Design review of a minibinder against pancreas/duodenum homeobox protein 1

A helical arginine stood out at the largely hydrophobic site on this target, a sequence from Thermodesulfobacteriota annotated as pancreas/duodenum homeobox protein 1, possibly one domain of it. All structures and effects on binding were computed, not measured.

Target sequence: MSPYGRIFTEDTLQTIFPPERTEAFFEALFGDAEEGSYDISLAYAGNRGQALDFELKLTQRPGKCLACNLTYGLPKVFSRHPVIDVNGIAQAVARAAGAPSADWEFGNTREISRELHVIPLTITLA

Starting binder: GLSRREFLRILIELAEEEIAAHEQRVRELEEEGDEEALRFNRRALRRIRRLFGKQIRQLKEELRRQ

This is the structural model for those sequences.
């Protein structure tokens, strides 16, 4: 296991991107968090040297339609969204890893199932 | 960070862009002839216009008061 697996535990990731961020996102987007069709969470998937592979996981809420909300705007919408705050995520990751800064890049959304989409998020430490 | 004015502007822009992306997808599907996909995307567009339209109006009203 790389040293980053010991840093980017589930508890650490929930501190960086807590569940309340999803509620704020849908409140901002629709004016009502209950209209949201999925939960957003940050996951760590490994590293390639200083390039850390994360995922934003979009998990369908019971009785909702995940694809109905943002299928055609992702990941572009997340890149600029002030509630998602991907720059803030990257800075928090860099601090946790002991690096002075980090760059980030989203990959193409992957449909794992109807109930789970993932957006790859590569964070490269300086 | 972001000022309240900047925050509202970004939210409005993103919502308008999302509506436009759905409108463009419907236009593309109208040319392709896939009736099932077209019906699904027209329903999605109606829903997105309703929800985002309401929110955009409210955000624009708040922006004017800033």
């Amino acid at each position: 296991m790389s040293p980053y697996g010991r840093i980017f535990t589930e508890d650490t990731l929930q501190t960086i991107f807590p569940p309340e961020r999803t509620e704020a996102f849908f409140e901002a987007l629709f004016g009502d968090a209950e209209e949201g069709s999925y939960d957003i969470s940050l996951a760590y998937a490994g590293n390639r040297g200083q390039a850390l592979d994360f995922e934003l996981k979009l998990t369908q809420r019971p009785g909702k339609c995940l694809a109905c909300n943002l299928t055609y705007g992702l990941p572009k919408v997340f890149s600029r969204h002030p509630v998602i705050d991907v720059n803030g995520i990257a800075q928090a990751v860099a601090r946790a890893a002991g690096a002075p800064s980090a760059d980030w890049e989203f990959g193409n959304t992957r449909e794992i199932s109807r109930e789970l989409h993932v957006i790859p998020l590569t964070i490269t430490l300086a | 960070g972001l000022s309240r004015r900047e925050f509202l502007r970004i939210l409005i822009e993103l919502a308008e862009e999302e509506i436009a992306a759905h409108e463009q997808r419907v236009r593309e599907l109208e040319e392709e002839g896939d009736e099932e996909a077209l019906r699904f995307n027209r329903r999605a567009l109606r829903r997105i216009r309703r929800l985002f339209g309401k929110q955009i109006r409210q955000l624009k009203e708040e922006l004017r008061r800033q």

In the 66-residue starting binder, Glu13 and Glu17 of the first helix formed salt bridges with that arginine, target Arg80. Binder Leu2, Phe7, Ile10 and Leu11 gathered around target Pro82, while the second helix lay against target Ala28, Leu29 and Phe30. Each design changed the binder and was compared with the reference, the best design up to that point.

Design 1. Leu11Phe + Glu17Asp was strongly disfavored by the calculation. In the reference, these first-helix positions met target Ala28 and Pro82, and Arg80, respectively. The variant could not be placed reliably. The larger ring may have crowded the site, or the shorter acid fallen short of the arginine.

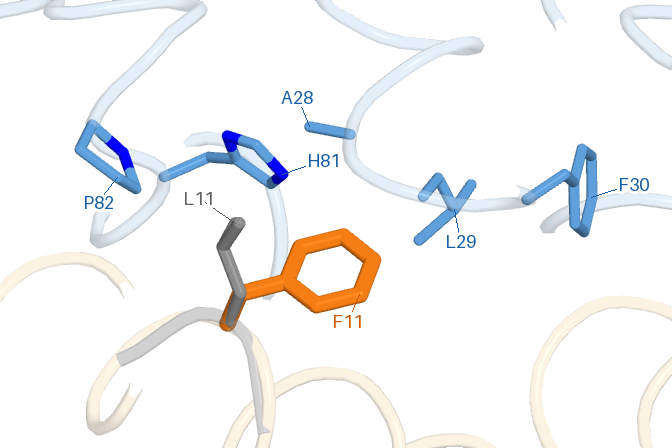
Leu11Phe laid onto the reference pose near target Ala28 and Pro82, with the old side chain gray, the new one orange and target residues blue. Dashes in these pictures mark polar contacts in a single prediction; the discussion ignores those that don't recur across predictions.

Design 2. Glu17Arg + His22Phe came out far behind in the prediction, with no dependable binding arrangement. Binder Glu17 had paired with target Arg80, and His22 had rested on target Tyr72. Repulsion between arginines was plausible, but the two changes were not separated.

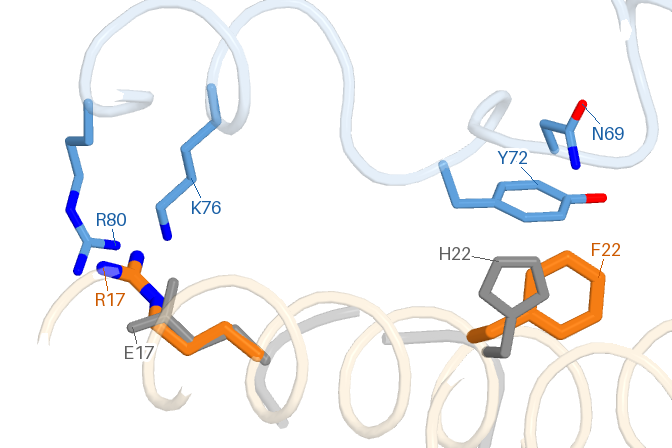
Glu17Arg + His22Phe laid onto the reference pose near target Tyr72 and Arg80.

Design 3. With Glu18Thr + Gln55Leu, predicted binding was much weaker, and the pose was uncertain. First-helix Glu18 had touched target Leu70, while second-helix Gln55 had hydrogen-bonded to the backbone of target Ala28. A leucine side chain cannot make that bond, though either change could have been responsible.

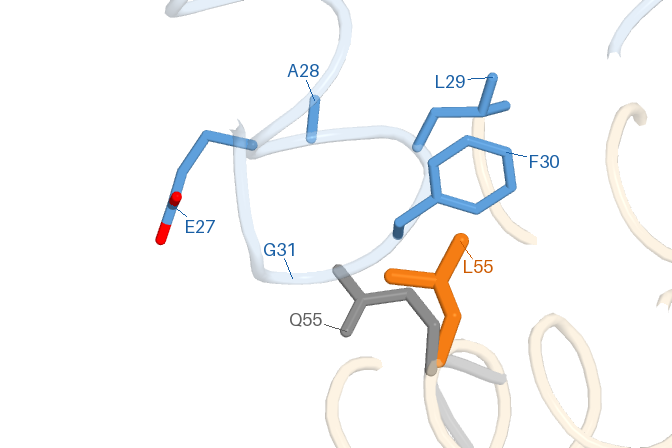
Gln55Leu laid onto the reference pose beside target Ala28 and Phe30.

Design 4. Glu18Gln was far superior by the score and became the reference. Position 18 moved from target Leu70 to Val77, which binder Leu14 now also reached. Binder His22 and Arg25 gained contact with Leu70, while His22 packing and an Asn41 hydrogen bond to target Tyr72 were lost. A neutral amide probably suited this hydrophobic patch better than a charge that is costly to bury.

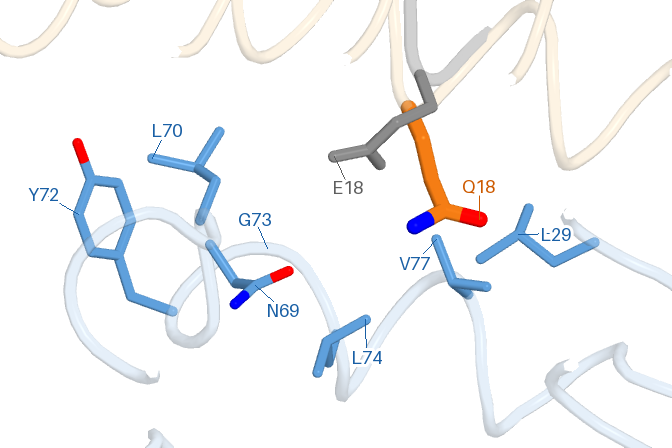
Glu18Gln among target Leu29, Leu70, Leu74 and Val77.

Design 5. Arg25Glu left predicted binding about the same and was not kept. This first-helix position still touched target Leu70 but gave up its packing and hydrogen bond with Tyr72, suggesting that neither those contacts nor the positive charge was essential.

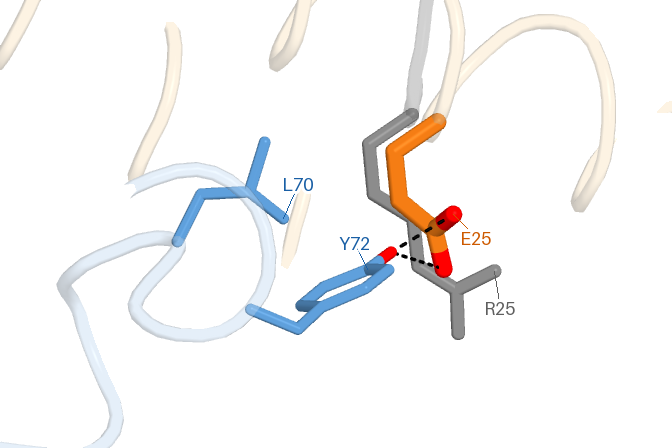
Arg25Glu beside target Leu70 and Tyr72.

Design 6. Leu51Asn was inferior by the score. Both side chains reached from the second helix to target Phe30, so the difference probably lay in the quality of the contact, a polar amide covering an aromatic ring less well than leucine.

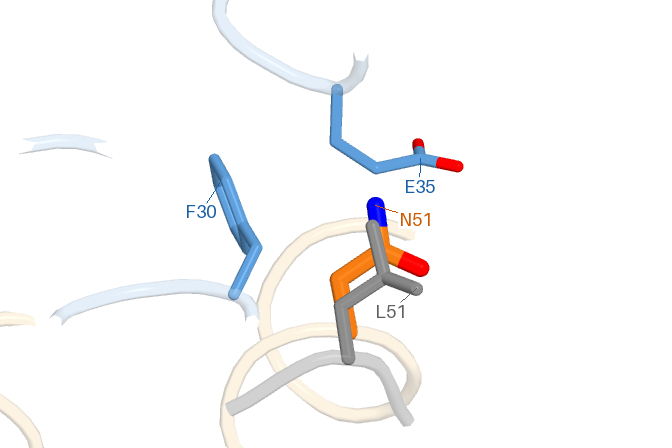
Leu51Asn near target Phe30 and Glu35.

Design 7. Arg25Tyr came out ahead in the prediction and was carried forward. Like glutamate earlier, tyrosine kept target Leu70 and let go of Tyr72. Its broad ring may have offered the leucine a better packing surface than either charged side chain had.

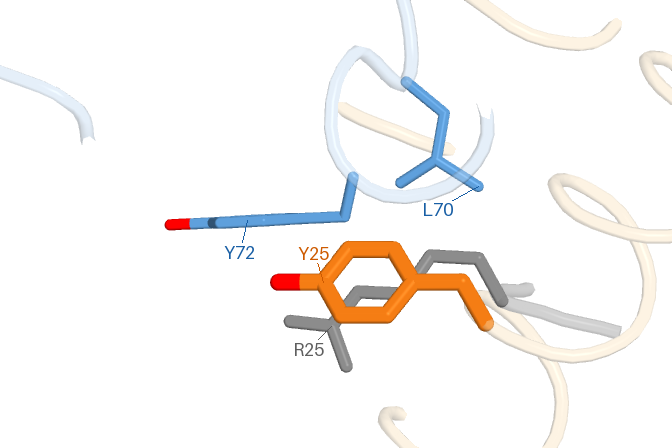
Arg25Tyr beside target Leu70 and Tyr72.

Design 8. The calculation was essentially indifferent to Ile48Val, and the reference stood. The second-helix isoleucine had only grazed target Cys68 and Asn69, and valine grazed just Cys68, so there was apparently little to lose.

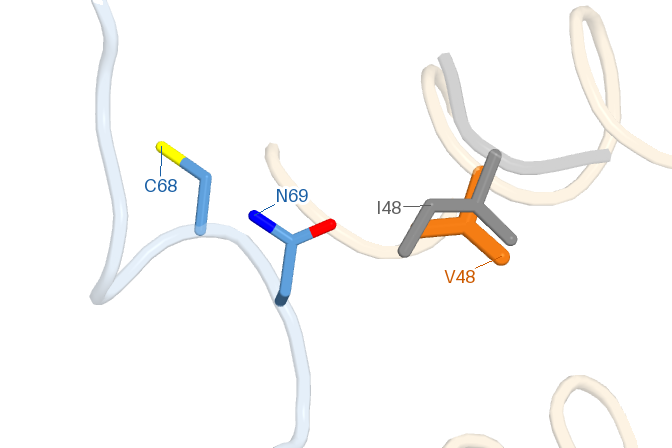
Ile48Val near target Cys68 and Asn69.

Design 9. Leu14Ile made predicted binding weaker. Either isomer, in the middle of the first helix, lay against target Val77, Arg80 and His81, so the contacts did not explain the loss. Branching nearer the backbone may have fitted less comfortably.

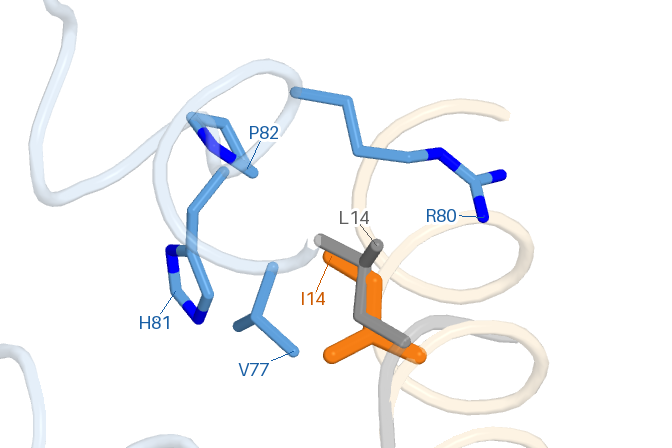
Leu14Ile against target Val77, Arg80 and His81.

Design 10. Gln55Met was heavily disfavored by the calculation. Methionine preserved the packing against target Leu29 and Phe30 but lost the hydrogen bond to the Ala28 backbone. Since the side chains are similar in size, this pointed to the amide as the important feature.

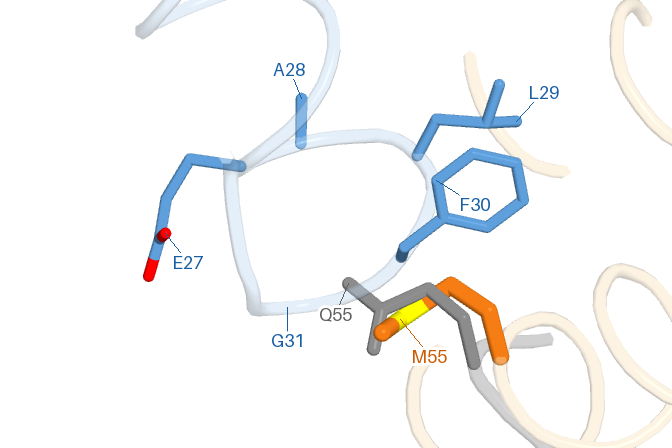
Gln55Met beside target Ala28, Leu29 and Phe30.

Design 11. Gln18Glu, restoring the starting residue, fell far behind in the prediction. The side chain left target Val77 for Thr71. Binder His22 and Tyr25 lost target Leu70, and binder Ala44 lost target Cys68, suggesting that a charge here unsettled packing on both helices.

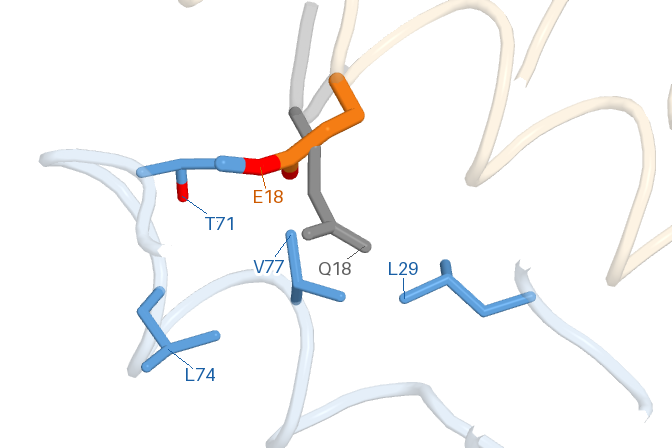
Gln18Glu among target Thr71, Leu74 and Val77.

Design 12. Ala15His was about level by the score and was not adopted. The first-helix alanine had scarcely reached target Leu29, whereas histidine leaned on it and hydrogen-bonded to its backbone. The cost of removing water from histidine may have offset these gains.

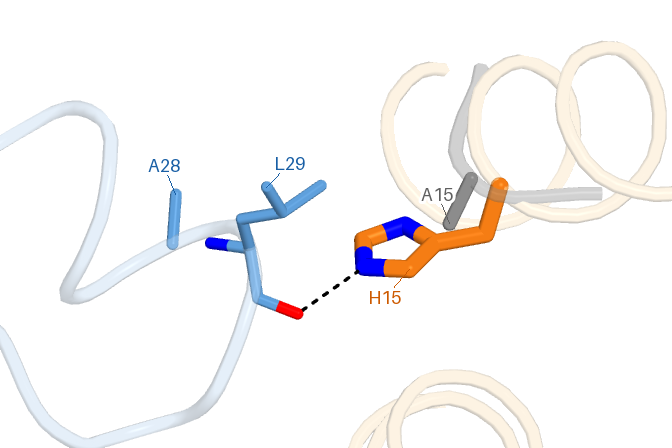
Ala15His near target Ala28 and Leu29.

Design 13. Gln55Val gave much weaker predicted binding. Contact with target Leu29 and Phe30 again survived without the bond to Ala28, and binder Arg47 also lost its salt bridge to target Glu35. Hydrophobic packing alone again seemed a poor substitute for the amide.

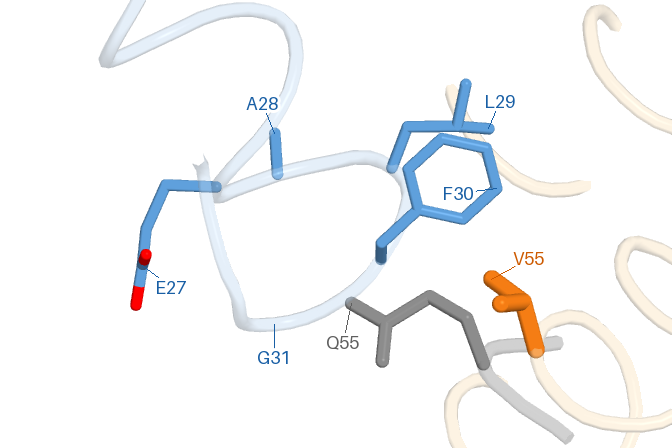
Gln55Val beside target Ala28, Leu29 and Phe30.

Design 14. Glu13Val + Leu14Met was markedly inferior by the score. Valine gave up the salt bridge to target Arg80 and found no lasting partner, while methionine kept the leucine's neighbors. The bridge from binder Arg47 to target Glu35 also disappeared. Lost charge pairing was a plausible cause, but the methionine could have contributed.

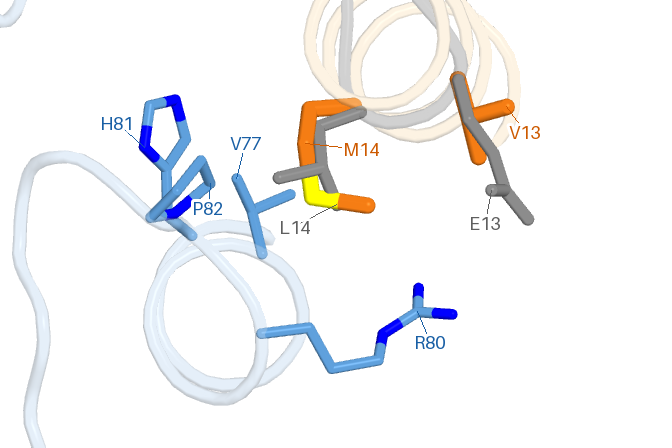
Glu13Val + Leu14Met near target Val77, Arg80 and His81.

Design 15. Glu17Tyr roughly tied with the reference in the prediction, so glutamate stayed. Tyrosine traded the salt bridge with target Arg80 for packing against Lys76 and Val77, which may have compensated.

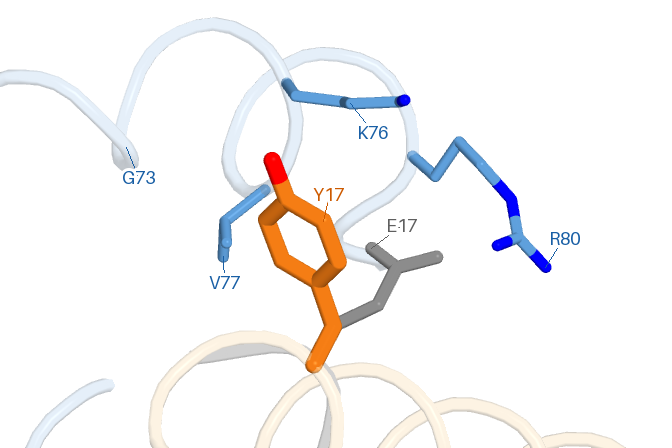
Glu17Tyr near target Lys76, Val77 and Arg80.

Design 16. Phe7Tyr + Phe52Ser was favored by the calculation and was kept. First-helix Tyr7 held target Pro82 but no longer met Val83. Second-helix Ser52 still touched target Phe30 and replaced packing on Leu29 with a hydrogen bond to its backbone. Binder Gln18 gained target Leu29, binder Leu51 reached target Glu35, and binder Gln55 added a bond to the target Glu27 backbone. The small serine may have let the helix settle closer, although neither change was tested alone.

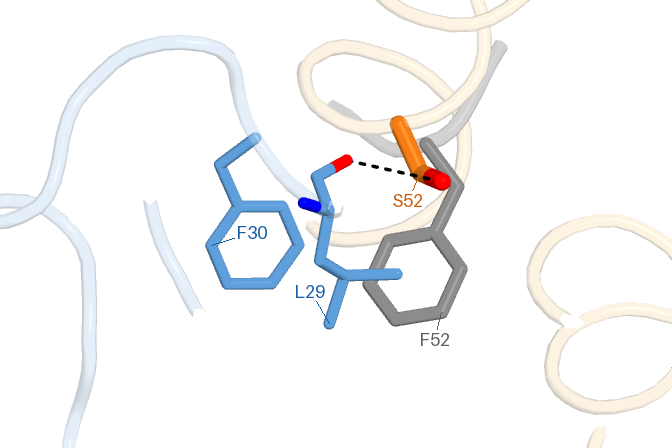
Phe52Ser beside target Leu29 and Phe30.

Design 16 was the best overall, carrying Phe7Tyr + Glu18Gln + Arg25Tyr + Phe52Ser. Its interface was confidently modelled, and its predicted binding was much stronger than that of the starting binder.

Final binder: GLSRREYLRILIELAEEQIAAHEQYVRELEEEGDEEALRFNRRALRRIRRLSGKQIRQLKEELRRQ

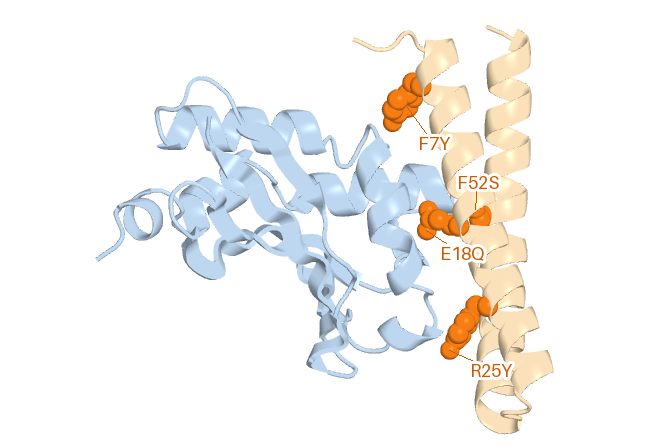
The whole final complex, with the target pale blue, the binder pale orange and side chains that differ from the start as orange spheres.

The predictions most clearly favored two binder glutamines: Gln18 against target Leu29 and Val77, and Gln55 bonded to the target backbone at Glu27 and Ala28. They also preferred leucine at binder position 14 against target Val77, Arg80 and His81, leucine at 51 on target Phe30, and tyrosine at 25 on target Leu70. Binder Tyr7 and Ser52 were supported only as a pair. The hydrophobic cluster around target Pro82 and the salt bridges from binder Glu13 and Arg47 remained in the best design but were not probed singly. Binder positions 15, 17 and 48 each tolerated a substitution without gain.

The calculation disfavored an acid at binder position 18, a hydrophobic replacement at 55, isoleucine at 14 and a polar amide at 51. Overall, it favored uncharged side chains over the target's hydrophobic patches, with hydrogen-bonding partners on the second helix for the target backbone from Glu27 to Leu29.